Student: Near the end of the target chain is a lysine that both antibody chains reach. What is this pair?

Tutor: The target is an XRE family transcriptional regulator from Clostridium perfringens, and the binder is an antibody Fv. Every structure and outcome here is predicted by computer, with no experimental confirmation.

Student: The target sequence is: MIMKINNKEYIDKVNELRMLRKRLKLSLKQVGENLNISRSALSQFEAFRATLSNENIKKYERLLEKIQTYR

The starting design is: VH: EVQLVESGGSVVQPGRALRLSCAASGITDDENLDYWVRQAPGKGLEWLGVIKSDGSDKYYADSVKGRFTISRDNSKNTLYLQMNSLRIEDTAVYYCAKETMPFFKVQFGLDVWGQGTTVTVSS VL: QSVLTQPRSVSGSPGQSVTISCTGTSSDIGDYYGVSWYQQHPGKAPKFMIYDDSKRPSGVPDRFSGSKSGNTASLIISGLQAEDEADYYCSSQLTDVIIVFGGGTQLTVL

Here is the predicted structure of the unmutated complex.
Amino acid sequence: MIMKINNKEYIDKVNELRMLRKRLKLSLKQVGENLNISRSALSQFEAFRATLSNENIKKYERLLEKIQTYR
Amino acid sequence: EVQLVESGGSVVQPGRALRLSCAASGITDDENLDYWVRQAPGKGLEWLGVIKSDGSDKYYADSVKGRFTISRDNSKNTLYLQMNSLRIEDTAVYYCAKETMPFFKVQFGLDVWGQGTTVTVSS
Amino acid sequence: QSVLTQPRSVSGSPGQSVTISCTGTSSDIGDYYGVSWYQQHPGKAPKFMIYDDSKRPSGVPDRFSGSKSGNTASLIISGLQAEDEADYYCSSQLTDVIIVFGGGTQLTVL
């Protein structure tokens, strides 16, 4: 589990990812299949009940950025 | 299945212009990126540029920036490469390629390629 | 010069394994977008073989595999067949739209 250094910055990042996912109309299942992360882990991450590794947070960002670029 | 066919390659003199076309067929949507890539005789692959499917945002390699222009006509499902001020080093096979998202799976790579069209720049 | 360095040629015998390397700087082959690999037979268009360092597109045989460690990506071909004789290119995405290719590697099956 990765320690949070800045709660506001972390909360803002998670909210930005969740809102962008929803704007792109992507389900947690679709994100999970692309990232090889369970739907449950992503749900808990977006609900602030668990964290993802820094690597997986970056992969989530790059996935959403790429899908946004296609559209 | 998406298929790409390039056309417009010919023999031209240095300083001339040429327009290449890339016709797409099969099921296509607006969730992809279109690329031009070239290959000089006996050499490797060289990325030239990319355009988004809606015709916005275009990016070019430094080697062709200012001389080449990528465009699309979505009513014809056709990608274009306008090549101006051609040089001998532009002699190559020119490929169009797509980065697609089959079944909402992002592949981060060029999964569809045309067969290529040959441009020869010679005096 | 290509920013991604590949050996000029490699060779192997039928049934053996070969590895083709692709090396760049951390900025050219970093963690964010991954490396892809393309196979090109003479006179043919490139074929998409590996993406995101190690994933295979549908229809690519599992004897083709990829990996990345540090700034070096590798294409591994096991159980070499005569039809594997081709040129192989690595590619890295530098941004969501900008890509670079390696210089290519000629594989000979002896």

How do they meet?

Tutor: That lysine, Lys66, forms a salt bridge with VH Glu99 and a hydrogen bond with VL Gln93. Most of the site is helical, running from Lys58 to Tyr70, with Asn34 and the terminal Arg71 alongside. Binder residues carry VH or VL, numbered sequentially along each chain; the rest belong to the target. Each variant builds on the best design so far, the incumbent.

Student: Is the variant with VH D30S and VH K52R predicted to bind less well than the starting design?

Tutor: Yes, less well. VH Asp30 in CDR-H1 grazes Tyr70, and VH Lys52 in CDR-H2 rests against Thr69. The variant has no reliable pose, so its contacts cannot tell us which substitution matters.

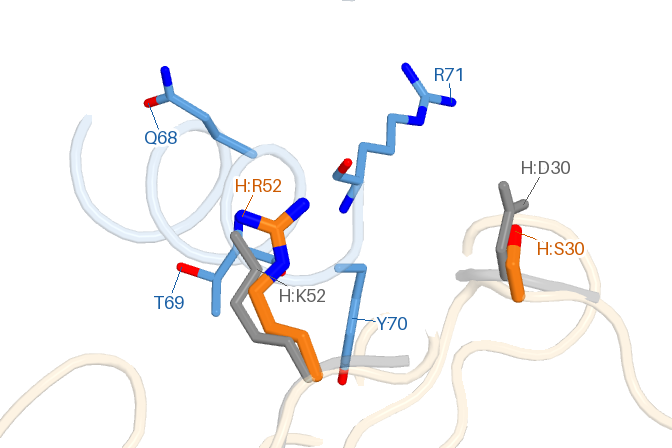
VH K52R and D30S near target Thr69, Tyr70 and Arg71, with old side chains gray, new ones orange and target residues blue. Dashes in these pictures mark polar contacts in a single prediction; the text goes by what most predictions agree on, which may be fewer bonds.

Student: Does VH V106L reduce predicted affinity?

Tutor: Yes, it seems to fall sharply. VH Val106 in CDR-H3 nestles among Leu63, Lys66, Ile67 and Tyr70, while its backbone hydrogen-bonds to Asn34. With leucine, no convincing complex emerges. The space probably suits a compact side chain, and leucine reaches farther.

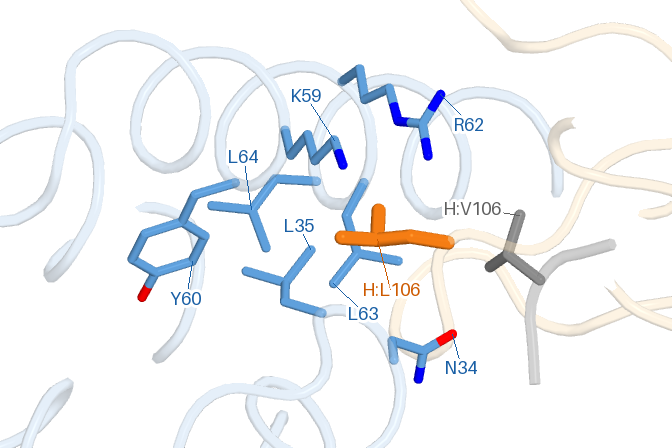
VH V106L laid onto the incumbent's pose, near target Asn34, Arg62 and Leu63.

Student: Do VH F108W and VL D96T together improve predicted binding?

Tutor: Yes, it improves, and this becomes the incumbent. In CDR-L3, VL Asp96 sits close to the likewise negative Glu65. Threonine plausibly relieves that repulsion while keeping hydrogen bonds to Lys66 and Thr69. VH Trp108 lies against Lys66, without the phenylalanine's contact with Arg62. VL Val97 now meets Thr69, though VH Val106 leaves Tyr70 and VL Tyr32 loosens from Arg62. Neither substitution can take sole credit.

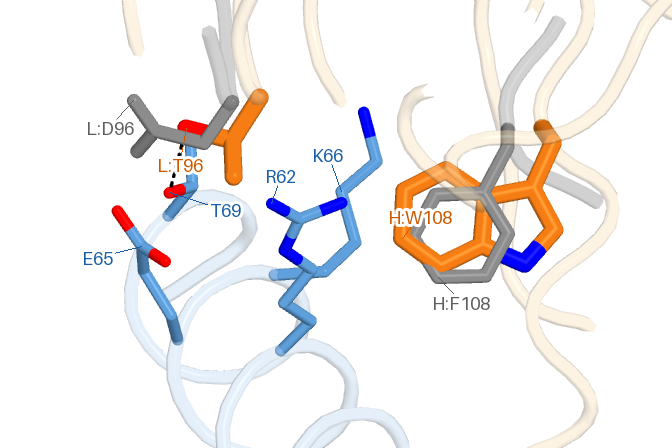
VL D96T and VH F108W with target Arg62, Glu65, Lys66 and Thr69.

Student: Where does the prediction put VH F104S with VL T96H and VL V97T: stronger, weaker or unchanged?

Tutor: Much weaker, with no dependable pose. VH Phe104 in CDR-H3 covers Leu26 and Gln30, which serine is probably too small to do. Histidine adds bulk beside Glu65, Lys66 and Thr69, and VL Thr97 makes a nonpolar contact with Thr69 more polar. Any of these could contribute.

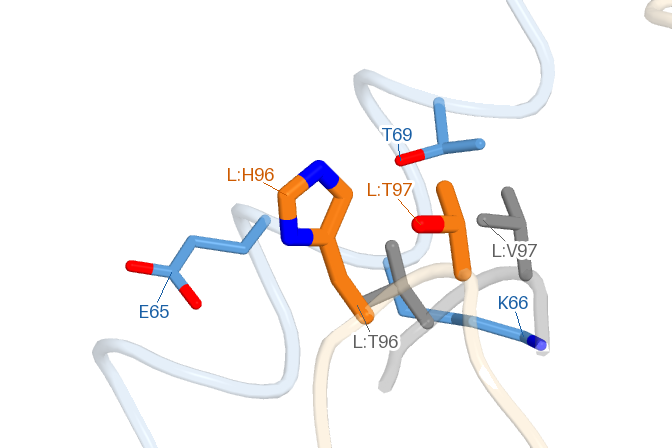
VL T96H and V97T near target Glu65, Lys66 and Thr69.

Student: Is the variant with VH L33S, VH F104M and VL Y32R expected to bind less well than the incumbent?

Tutor: Yes, far less well, and its placement is uncertain. Serine shortens the CDR-H1 side chain touching Thr69, and methionine replaces the flat ring over Leu26 and Gln30. In CDR-L1, VL Tyr32 brushes Glu55 and Arg62, so arginine there might be repelled by the latter.

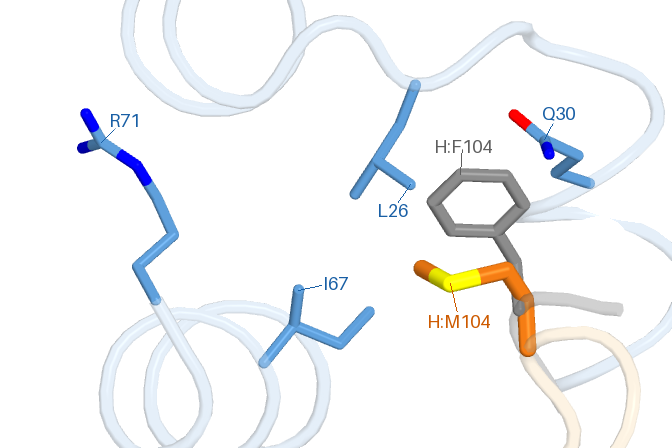
VH F104M with target Leu26, Gln30, Ile67 and Arg71.

Student: Do VH S53H, VH E99K and VL Y33K reduce modelled affinity?

Tutor: Yes, it seems to drop steeply, and no clear pose remains. VH Ser53 has no steady contact, but VH Glu99 pairs with Lys66 and hydrogen-bonds to Tyr70, while VL Tyr33 lies against Arg62. Both new lysines would face positive residues, a likely but unisolated cause.

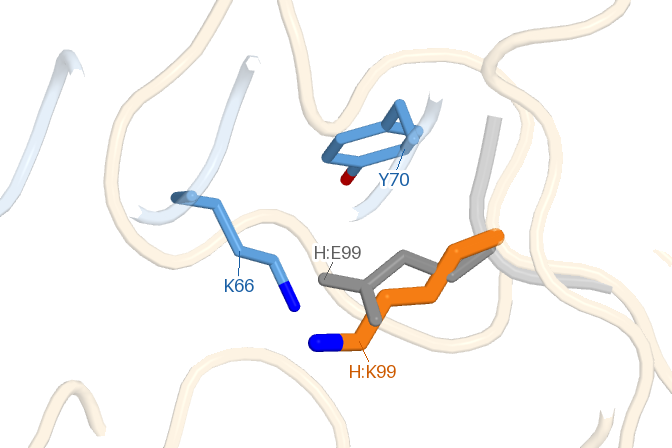
VH E99K laid onto the incumbent's pose, beside target Lys66 and Tyr70.

Student: Does VL G30L improve predicted binding?

Tutor: Yes, it improves, and the leucine is carried forward. Neither residue steadily touches the target from this CDR-L1 position. Nearby VL Tyr33 gains a hydrogen bond to Arg62, while VL Thr96 loses its hold on Thr69. Replacing a flexible glycine may steady the loop, but the contacts don't settle it.

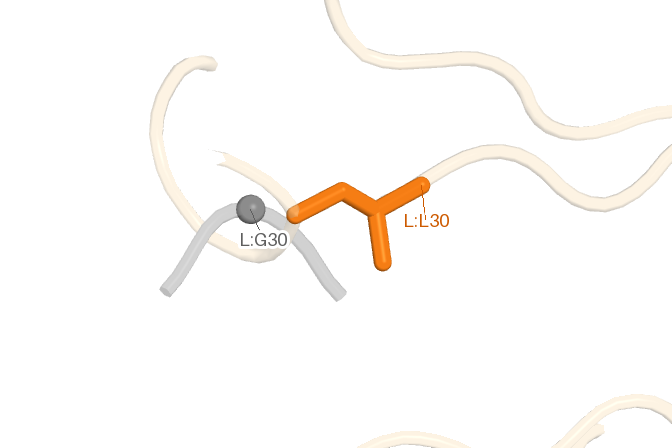
VL G30L, with no target residue close enough to be drawn.

Student: How does the prediction class VH K105Q with VH V106M and VL D31K: stronger, weaker or unchanged?

Tutor: Far weaker, without a trustworthy pose. VH Lys105 only skims Asn34, and VL Asp31 skims Glu55 and Lys59. Methionine puts a longer chain where VH Val106 fits against Leu63, Lys66 and Ile67. That echoes the leucine result, though the other substitutions may share responsibility.

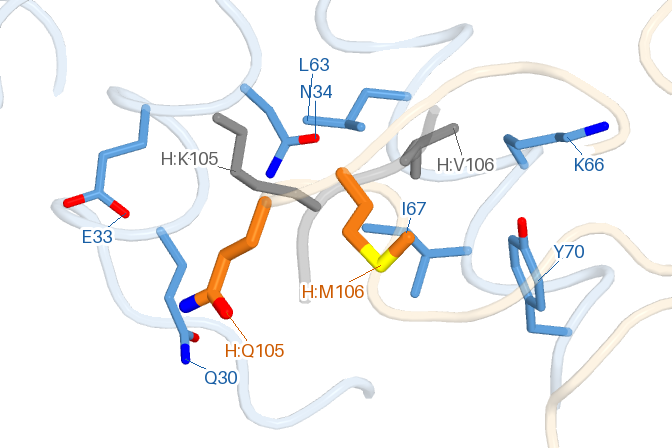
VH V106M and K105Q laid onto the incumbent's pose, near target Asn34, Leu63, Lys66 and Ile67.

Student: Is the variant with VH Y35L, VH T100S and VH V106I predicted to bind less well?

Tutor: Yes, far less well. VH Leu35 gives up the tyrosine's faint contact with Lys66, and VH Ser100 loses the threonine's backbone hydrogen bond to Tyr70. VL Tyr33 loses its bond to Arg62, although VH Lys52 gains contact with Tyr70. Isoleucine keeps all of valine's partners, so crowding by its extra carbon is only a guess.

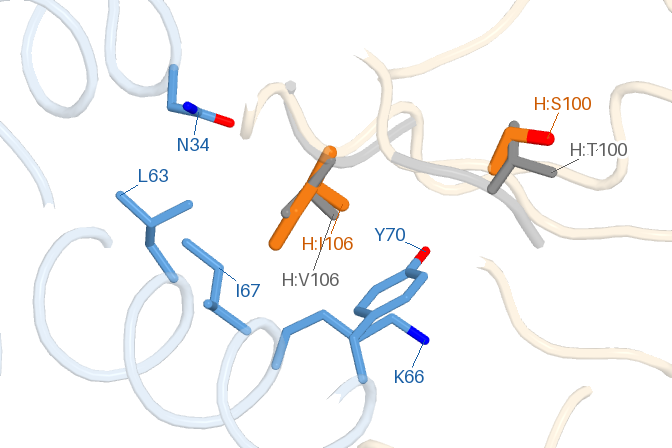
VH V106I and T100S with target Asn34, Leu63, Lys66, Ile67 and Tyr70.

Student: Does VH F104Y reduce predicted affinity?

Tutor: Yes, it seems to plunge. VH Phe104 rests on Gln30 and bonds to Asn34 through its backbone; with tyrosine, the pose becomes unreliable. Only a hydroxyl is added, so it may lack room or a partner. Together with the serine and methionine variants, this suggests a preference for a plain aromatic ring.

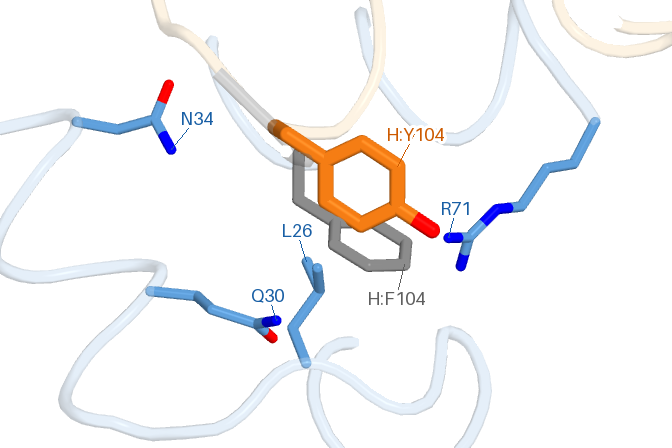
VH F104Y laid onto the incumbent's pose, near target Leu26, Gln30 and Asn34.

Student: Do VH N32M, VH K105E and VL Q93R improve computed binding?

Tutor: No, it declines greatly, and the complex is poorly defined. VH Asn32 and VH Lys105 make only glancing contacts, with Tyr70 and Asn34 respectively. Arginine replaces VL Gln93, a hydrogen-bond partner of Lys66, with a like charge, and the glutamate might be repelled by Glu33. Their effects can't be separated.

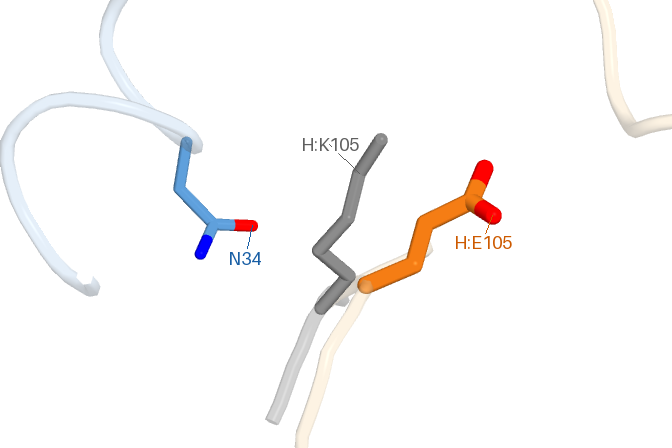
VH K105E beside target Asn34.

Student: Are VH D57K, VH F103D and VH K105I together predicted to be stronger, weaker or unchanged?

Tutor: Stronger, and all three are kept. VH Ile105 settles against Glu33 and Asn34, where lysine only grazed Asn34, and VL Thr96 regains its hydrogen bond to Thr69. VH positions 57 and 103 make no steady contact before or after. The branched side chain may fit this helix surface better, but it isn't tested alone.

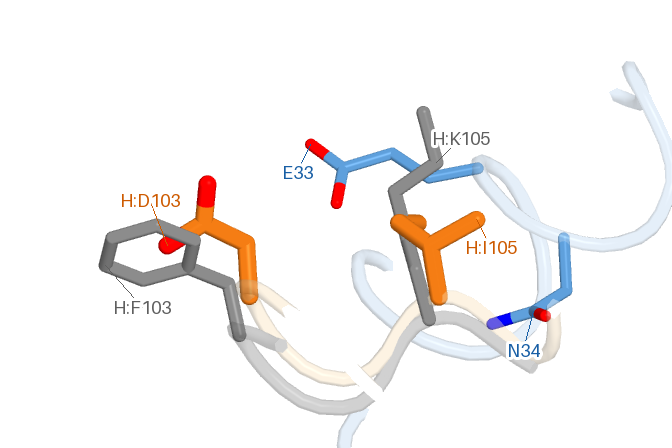
VH K105I and F103D with target Glu33 and Asn34.

Student: Is the variant with VH D30S, VH K52S and VL T96V expected to bind less well?

Tutor: No, better, making it the incumbent. VH Ser52 gives up the lysine's hold on Arg71 and just brushes Thr69 and Tyr70. New hydrogen bonds join VH Lys57 to the Arg71 backbone, VH Ser53 to Tyr70 backbone to backbone, and VH Tyr35 to Lys66. Perhaps the smaller residue lets CDR-H2 approach. VL Val96 keeps its contacts with Glu65 and Lys66 but drops the bond to Thr69. VH position 30 has no steady contact either way.

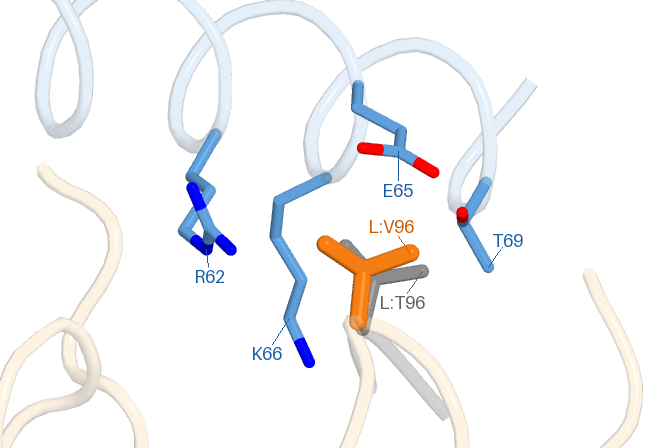
VL T96V with target Arg62, Glu65, Lys66 and Thr69.

Student: Do VL I29V, VL Q93F and VL V96T reduce modelled affinity?

Tutor: Yes, it seems to decrease. Phenylalanine cannot make the hydrogen bond from VL Gln93 to Lys66 and hardly reaches that residue. VL Thr96 matches valine's contacts, and VL position 29 stays off the target. The lost bond is the likeliest explanation, though unproven.

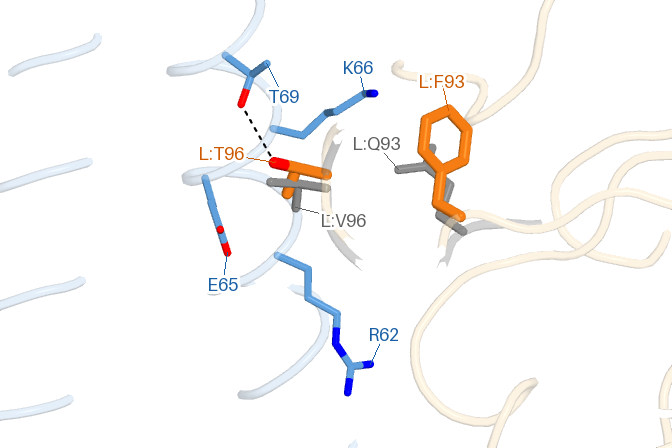
VL V96T and Q93F with target Arg62, Glu65, Lys66 and Thr69.

Student: Do VH E31G, VH N32D and VL Y33E improve predicted binding?

Tutor: No, it declines. Glycine removes the VH Glu31 salt bridge to Arg71 and its contact with Tyr70, and VH Asp32 loses the asparagine's light touch there. VL Glu33 lies against Arg62 without the tyrosine's hydrogen bond, despite its opposite charge. Tyr70 gains other CDR-H2 contacts, but the bonds from VH Ser53 and VH Tyr35 disappear. Several lost polar links probably add up.

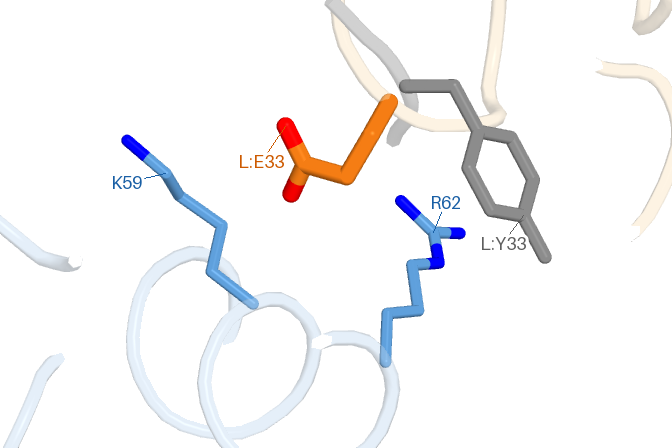
VL Y33E near target Lys59 and Arg62.

Student: Is VH N32S predicted to be stronger, weaker or unchanged?

Tutor: About unchanged, so the incumbent stays. Asparagine and serine both just graze Tyr70, suggesting that either small polar side chain will do at this edge.

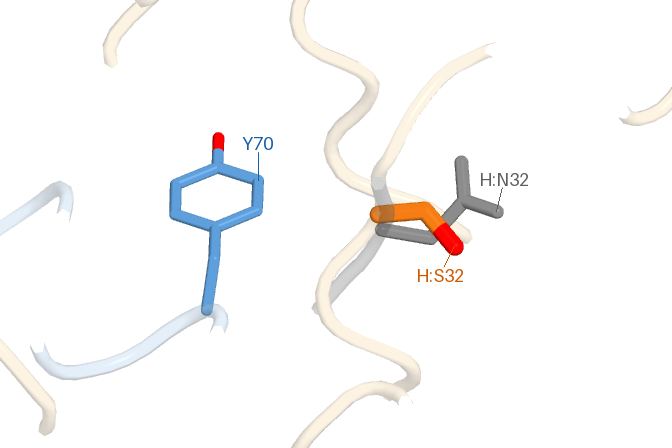
VH N32S beside target Tyr70.

Student: Which design is best overall?

Tutor: The one carrying VH D30S, K52S, D57K, F103D, K105I and F108W, with VL G30L and D96V. It is predicted to bind far better than the start, with a confidently modelled interface.

Its sequence is: VH: EVQLVESGGSVVQPGRALRLSCAASGITDSENLDYWVRQAPGKGLEWLGVISSDGSKKYYADSVKGRFTISRDNSKNTLYLQMNSLRIEDTAVYYCAKETMPDFIVQWGLDVWGQGTTVTVSS VL: QSVLTQPRSVSGSPGQSVTISCTGTSSDILDYYGVSWYQQHPGKAPKFMIYDDSKRPSGVPDRFSGSKSGNTASLIISGLQAEDEADYYCSSQLTVVIIVFGGGTQLTVL

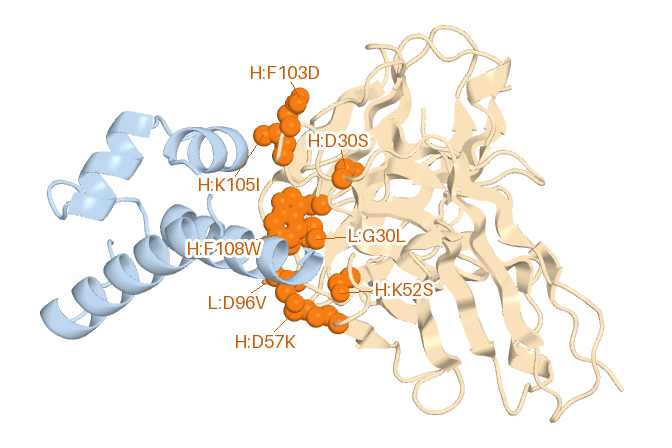
The whole final complex, with the target pale blue, the binder pale orange and side chains that differ from the start as orange spheres.

Student: What does this target want from a binder?

Tutor: The predictions favor surrounding Lys66 with an acid at VH 99, hydrogen-bonding side chains at VH 35 and VL 93, and an aromatic at VH 108. Along CDR-H3, they favor phenylalanine at 104 against Gln30 and compact valine at 106 against Leu63 and Ile67, the two clearest preferences, with isoleucine between them.

The best design also sets tyrosine at VL 33 against Arg62 and a small uncharged residue at VL 96 beside Glu65. It holds Tyr70 and Arg71 with nonpolar side chains at VH 33 and 101, glutamate at VH 31, and CDR-H2 hydrogen bonds, with serine at VH 52.

The predictions argue against enlarging VH 106 or replacing VH Phe104. Less certainly, since those substitutions come in groups, they argue against positive charges facing Arg62 or Lys66 and an acid next to Glu65.